Biochemist: The target is a DUF317 domain-containing protein, with this sequence: MSWASWTTSGVFAGTGGVRTEEAGILSGDLTVHTTWSDGQASVAVQYSGSSDWFTLAGSPVPCPSEEESRAFHQSVVEAVRAGAGATVPPDGTAPAAPPTPAS

The starting binder is a nanobody, with this sequence: QVQLQESGGGLVQPGGSLRLSCAASGFTLSSNSNRWYRQAPGEEREFVAFISTSGGTTNYADSVKGRFTISRDNGKNTLYLQMNSLKPEDTAVYFCVAQLSPPLKSWGQGTQVTVSS

How does it sit on the target?

Structural biologist: All structures and outcomes here are computed predictions, not experimental measurements. Numbering runs sequentially along each chain, not by an antibody scheme.

The binder's Arg35, in CDR1, forms a salt bridge with target Glu22 and a hydrogen bond to the backbone of target Trp53. Binder Phe47 and Phe50 also rest against that glutamate, with Phe50 reaching target Phe54. Binder Tyr37 hydrogen-bonds to target Glu21, and binder Thr53 to target Asp52. In CDR3, Pro102 lies against the target's His33 and Trp53, and Pro103 against its Thr35. This design is the baseline until a candidate improves on it.

Biochemist: What does the substitution S52Y in CDR2 do?

Structural biologist: Computed binding is about the same, so the baseline stays. Serine only grazes target Asp52, whereas tyrosine lies against both Asp52 and Phe54 of the target. The added contact brings no clear benefit.

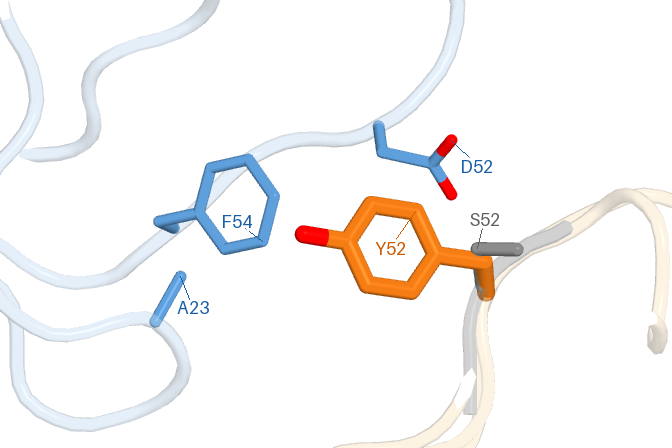
S52Y, with the old side chain in gray, the new one in orange, and target Ala23, Asp52 and Phe54 in blue. Dashes in these pictures mark polar contacts in a single prediction; the text goes by what most predictions agree on, which may be fewer bonds.

Biochemist: And S33D, in CDR1?

Structural biologist: Predicted binding is weaker. The serine lightly touches target Asp52 and Trp53, and with aspartate the binder cannot be placed reliably. Repulsion from Asp52 is plausible, but there is no dependable structure to support it.

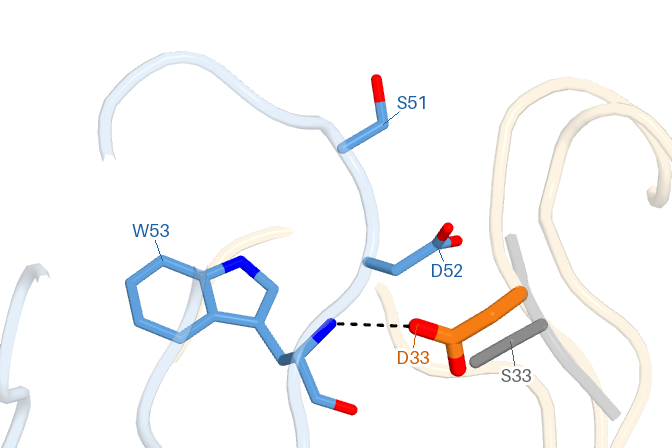
S33D beside target Ser51, Asp52 and Trp53.

Biochemist: How does P102H in CDR3 fare?

Structural biologist: It leaves computed binding essentially unchanged, and proline stays. Histidine meets target His33 and Trp53 as proline does, so in this version of the loop either ring seems to serve.

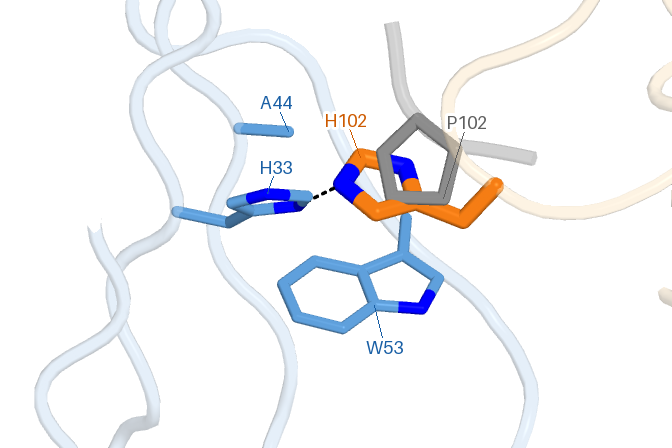
P102H with target His33, Ala44 and Trp53.

Biochemist: What about P103F, one position along?

Structural biologist: Computed binding goes up, and this candidate becomes the baseline. Both side chains lie against Thr35 in a target strand, so no new partner explains the gain. The larger aromatic ring may cover that surface better, or removing proline may let the loop settle differently.

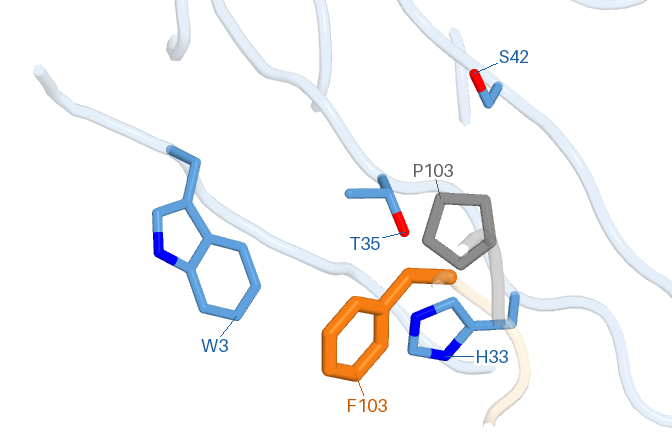
P103F among target Trp3, His33, Thr35 and Ser42.

Biochemist: What happens with N32G in CDR1?

Structural biologist: Predicted binding is stronger, so N32G joins P103F in the baseline. Neither asparagine nor glycine keeps a consistent contact with the target, which leaves the gain unexplained. Glycine allows backbone angles that other residues disfavor, so the effect could come through loop shape.

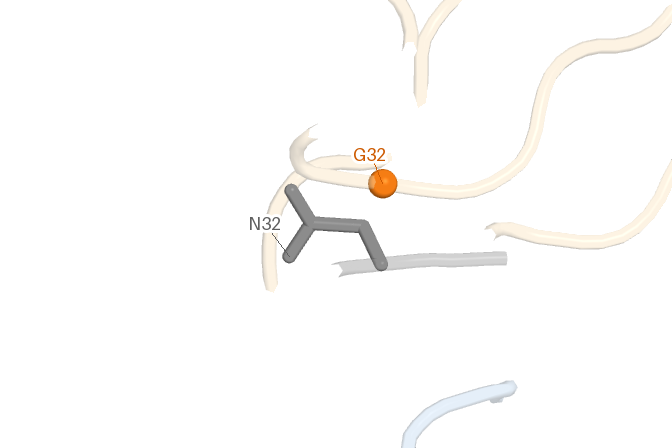
N32G, with no target residue near enough to be drawn.

Biochemist: And Q99P, in CDR3?

Structural biologist: Computed binding drops sharply. Glutamine brushes target Trp53, while proline has no lasting contact, and binder Phe103 no longer rests on target Thr35. Proline restricts the backbone and lacks an amide hydrogen, so it may distort the loop beyond its own position.

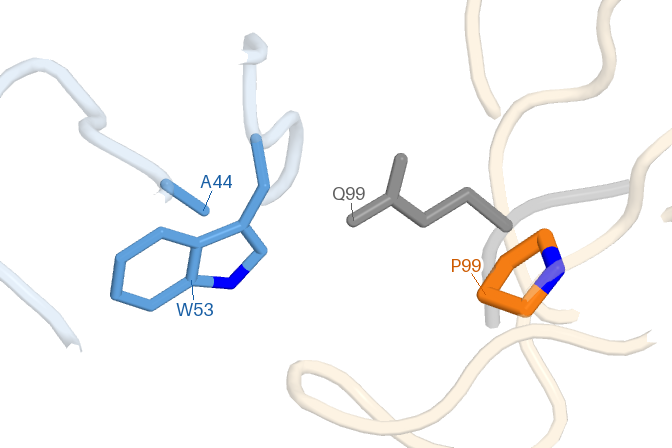
Q99P near target Ala44 and Trp53.

Biochemist: What does S101I do in the same loop?

Structural biologist: It weakens predicted binding. Isoleucine, like serine, only skims target Trp53, although binder Phe103 gains contact with target Trp3. The contacts don't account for the loss; perhaps the branched hydrophobic side chain finds nowhere to bury itself.

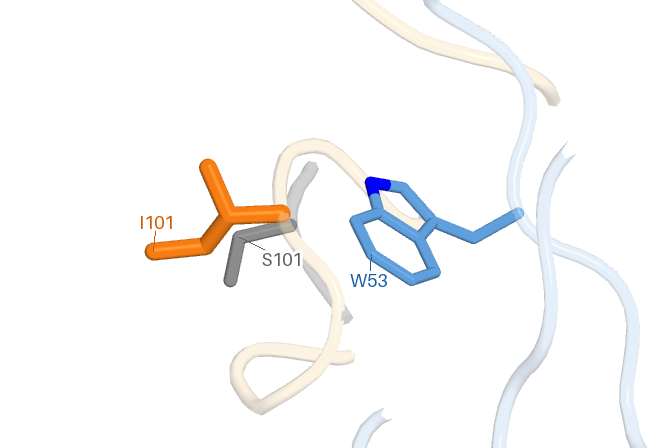
S101I next to target Trp53.

Biochemist: How about F50M in CDR2?

Structural biologist: Predicted binding is far weaker. In this baseline, the phenylalanine lies across target Glu22, Asp52 and Phe54, and methionine misses Asp52. Binder Phe47 also loses target Glu21, and binder Asn59 loses a hydrogen bond to the backbone of target Glu22. The broad, rigid ring probably supports its surroundings better than a flexible chain does.

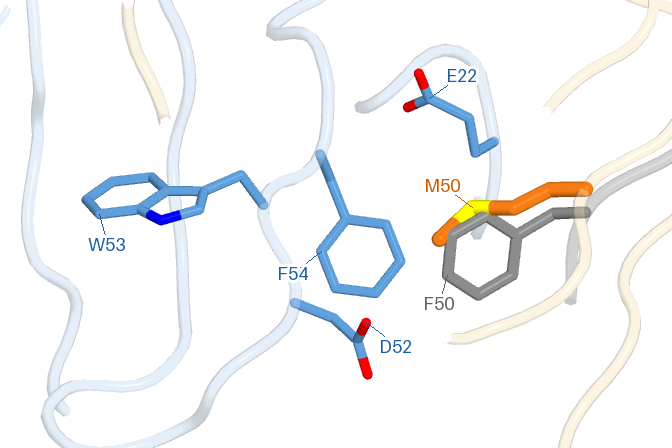
F50M with target Glu22, Asp52, Trp53 and Phe54.

Biochemist: What comes of L104G in CDR3?

Structural biologist: Computed binding rises, and the baseline now carries N32G, P103F and L104G. Neither leucine nor glycine engages the target consistently, but neighboring Phe103 trades its packing against target Thr35 for target Trp3, Ser5 and His33. Glycine may give the loop the freedom to seat that ring better.

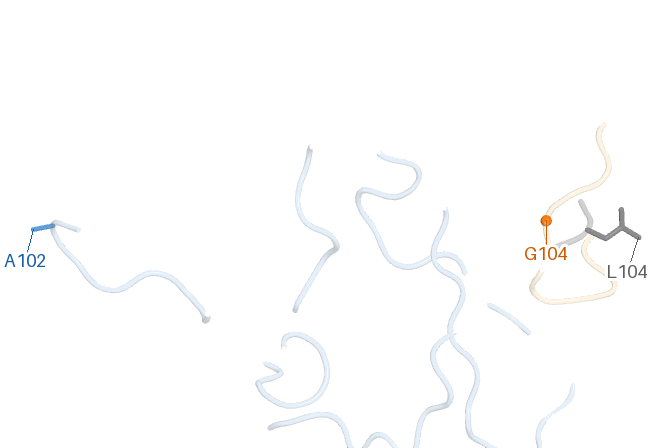
L104G with the target's Ala102.

Biochemist: And its neighbor, K105L?

Structural biologist: Computed binding goes down a long way. Lysine hydrogen-bonds to target Thr55, which leucine merely grazes. Binder Gln99 gains packing against target Trp53, but binder Pro102 loses target His33, and Phe103 loses target Trp3 and Ser5. The lysine's polar tip may be a tether that positions the whole loop.

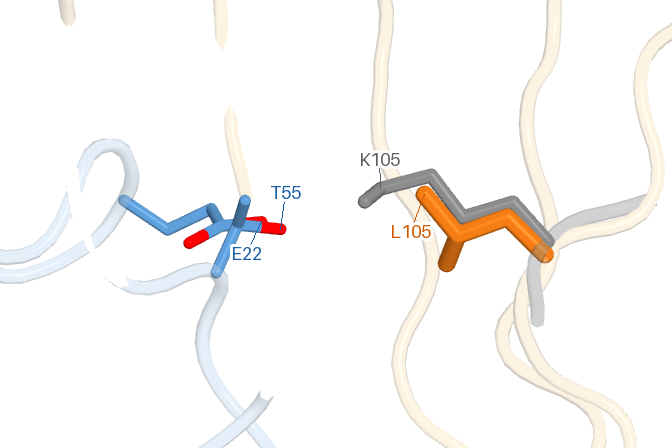
K105L beside target Glu22 and Thr55.

Biochemist: What is the effect of T53S in CDR2?

Structural biologist: Predicted binding weakens. Serine keeps the side-chain and backbone hydrogen bonds to target Asp52 and adds one to target Ser51. However, threonine's packing against Ser51 disappears, as does that of binder Phe50 against Asp52. Threonine's methyl group seems worth more here than the extra hydrogen bond.

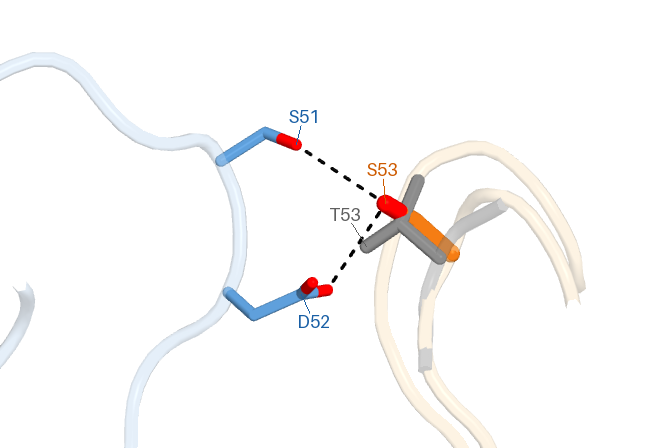
T53S with target Ser51 and Asp52.

Biochemist: What does P102H do on the current baseline?

Structural biologist: This time predicted binding is much weaker. Histidine still meets target His33 and Trp53, but binder Phe103 loses target Ser5, and binder Thr53 no longer rests against target Ser51. The same substitution was neutral before N32G, P103F and L104G, so the altered binder may depend more on proline's rigidity. Which of those changes is responsible is not isolated.

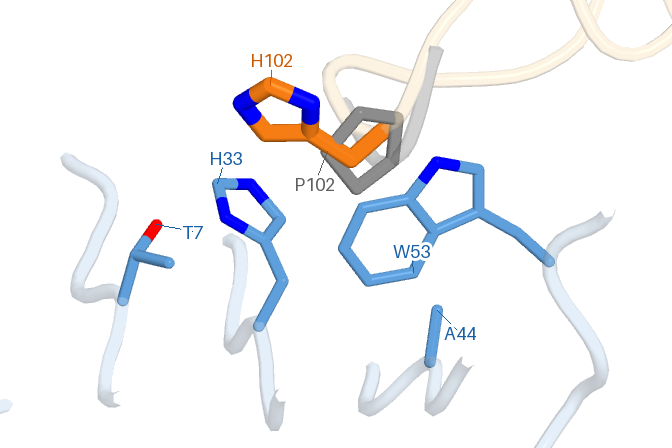
P102H among target Thr7, His33, Ala44 and Trp53.

Biochemist: And Q99P on this baseline?

Structural biologist: Again, computed binding falls steeply. Glutamine now sits lightly against target Glu22, Ala44, Trp53 and Thr55, while the proline candidate has no reliable placement. Both results suggest that this part of CDR3 needs a backbone shape that proline cannot provide.

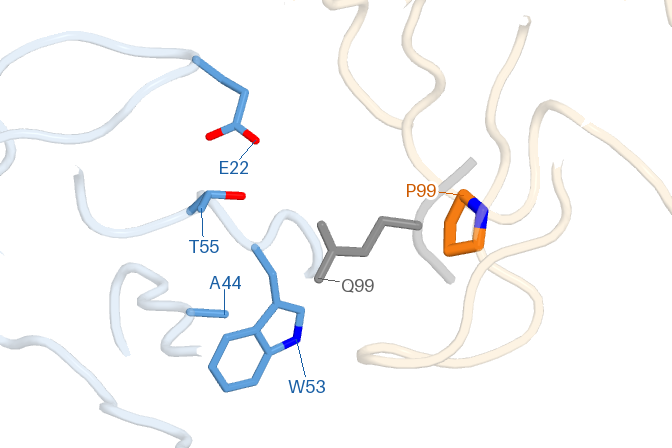
Q99P with target Glu22, Ala44, Trp53 and Thr55.

Biochemist: How does P102W in CDR3 compare with the baseline?

Structural biologist: Its predicted binding is far weaker. Tryptophan retains proline's partners, target His33 and Trp53, and binder Lys105 gains a salt bridge to target Glu22. Yet the binder's Phe50, Thr53 and Phe103 lose their packing against the target's Asp52, Ser51 and Ser5, respectively. Accommodating the bulky ring may shift the rest of the interface.

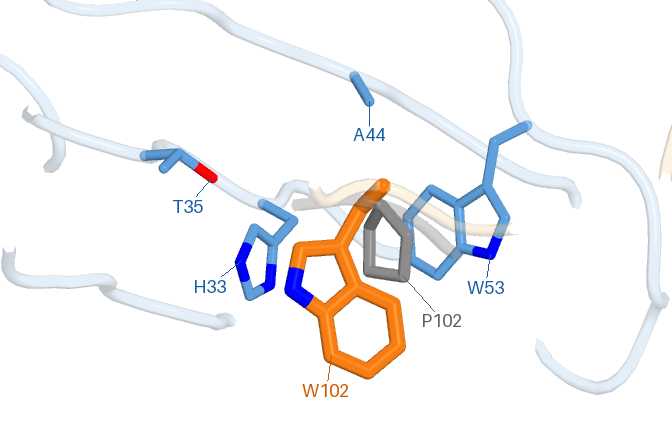
P102W near target His33, Thr35, Ala44 and Trp53.

Biochemist: What about P102G at that position?

Structural biologist: There is a large fall in computed binding. Glycine gives up proline's contacts, and binder Phe103 leaves target Trp3 and Ser5 for target Trp53. Binder Thr53 loses its packing with target Ser51, although the Lys105 salt bridge appears again. Since both larger and smaller replacements suffer on this baseline, proline's shape and backbone constraint probably matter more than size alone.

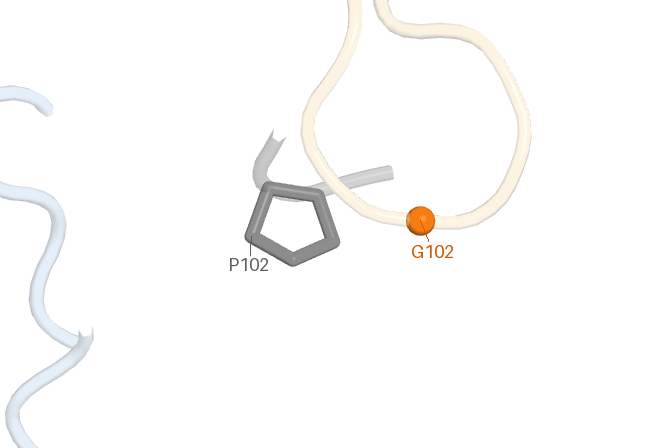
P102G, with the old binder laid onto the new pose and no target residue close enough to draw.

Biochemist: What does S33A do in CDR1?

Structural biologist: Computed binding goes down. Alanine keeps serine's faint contact with target Asp52 but not the one with target Trp53. Taken with the aspartate result, this suggests a preference for a small, neutral, polar side chain, though no hydrogen bond to the target explains it.

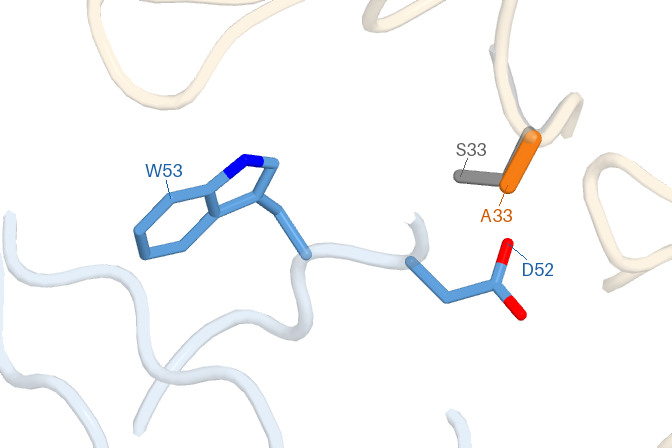
S33A beside target Asp52 and Trp53.

Biochemist: And T53D, in CDR2?

Structural biologist: Predicted binding becomes much weaker. Aspartate keeps the backbone hydrogen bond to target Asp52 and bonds to target Ser51, but loses threonine's packing there. The side-chain hydrogen bond to Asp52 gives way to a close approach of negative charges, and binder Phe47 loses target Glu21. Repulsion likely explains why this costs more than serine does.

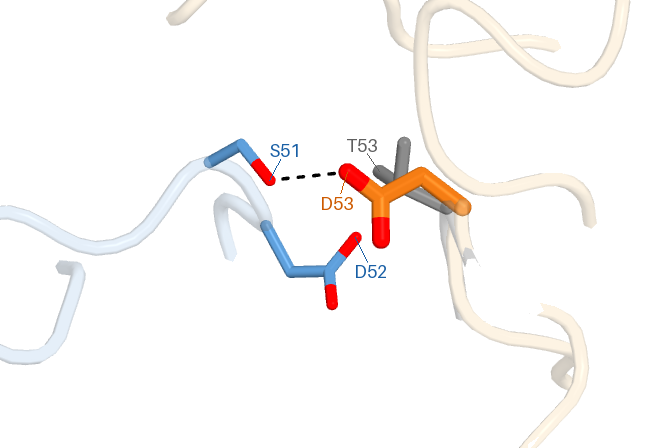
T53D next to target Ser51 and Asp52.

Biochemist: How does F50L fare in the same loop?

Structural biologist: It lowers computed binding. Like methionine, leucine retains target Glu22 and Phe54 but misses Asp52. New polar contacts may soften the loss: target Glu22 gains a hydrogen bond from binder Tyr37 and a salt bridge from binder Lys105, and binder Thr53 bonds to the backbone of target Ser51. Still, hydrophobicity alone does not seem to replace the aromatic ring.

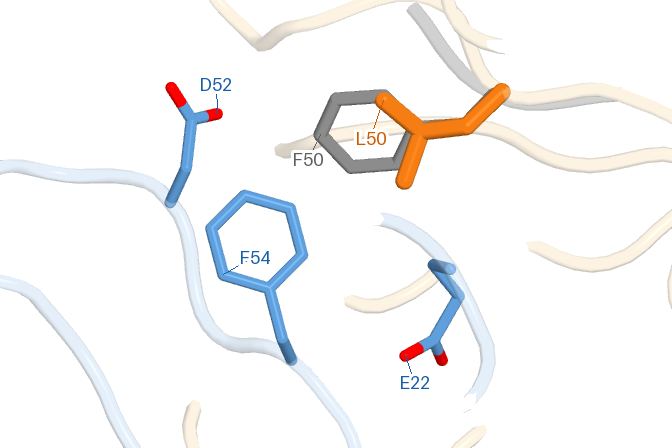
F50L with target Glu22, Asp52 and Phe54.

Biochemist: What happens with R35K in CDR1?

Structural biologist: Predicted binding is greatly weakened. Lysine preserves the packing and salt bridge with target Glu22, but loses the hydrogen bond to the backbone of target Trp53. Arginine's branched guanidinium group can reach both sites together, so positive charge alone is apparently not enough.

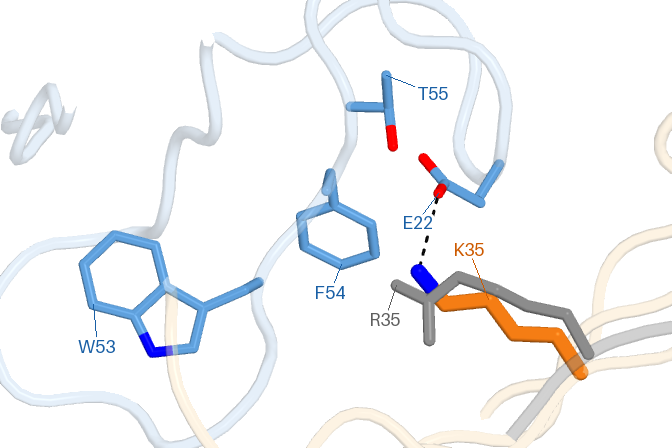
R35K among target Glu22, Trp53, Phe54 and Thr55.

Biochemist: Which design comes out best overall?

Structural biologist: The one carrying N32G, P103F and L104G. Its predicted binding is far stronger than the starting design's, and its interface is modelled with confidence. Its sequence is: QVQLQESGGGLVQPGGSLRLSCAASGFTLSSGSNRWYRQAPGEEREFVAFISTSGGTTNYADSVKGRFTISRDNGKNTLYLQMNSLKPEDTAVYFCVAQLSPFGKSWGQGTQVTVSS

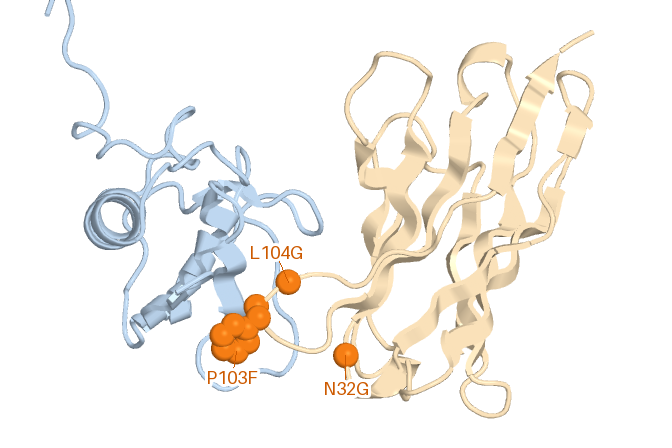
The final complex, with the target in pale blue, the binder in pale orange, and the side chains changed by N32G, P103F and L104G as orange spheres.

Biochemist: So what does this target want from a binder?

Structural biologist: Around the target's acidic loops, the predictions favor an arginine at binder position 35, linking target Glu22 to the Trp53 backbone. They favor an aromatic ring at binder position 50, and threonine at 53 for both packing and hydrogen bonding. Framework Tyr37 and Phe47 and CDR2 Asn59 complete the contacts around target Glu21 and Glu22, though no candidate varies them.

In CDR3, they favor a rigid Pro102 against target His33 and Trp53, an aromatic Phe103 against target Trp3, Ser5 and His33 with its backbone bonded to target Thr35, and Lys105 donating a hydrogen bond to target Thr55. Glycines at binder positions 32 and 104 appear to help indirectly.

In the binder, they argue against acidic residues at 33 and 53 near target Asp52, alanine at 33, proline at 99, aliphatic replacements at 50, 101 and 105, and replacing Pro102 in the final loop. Even conservative swaps such as R35K and T53S weaken predicted binding, and a substitution tolerated on one baseline can be costly on another.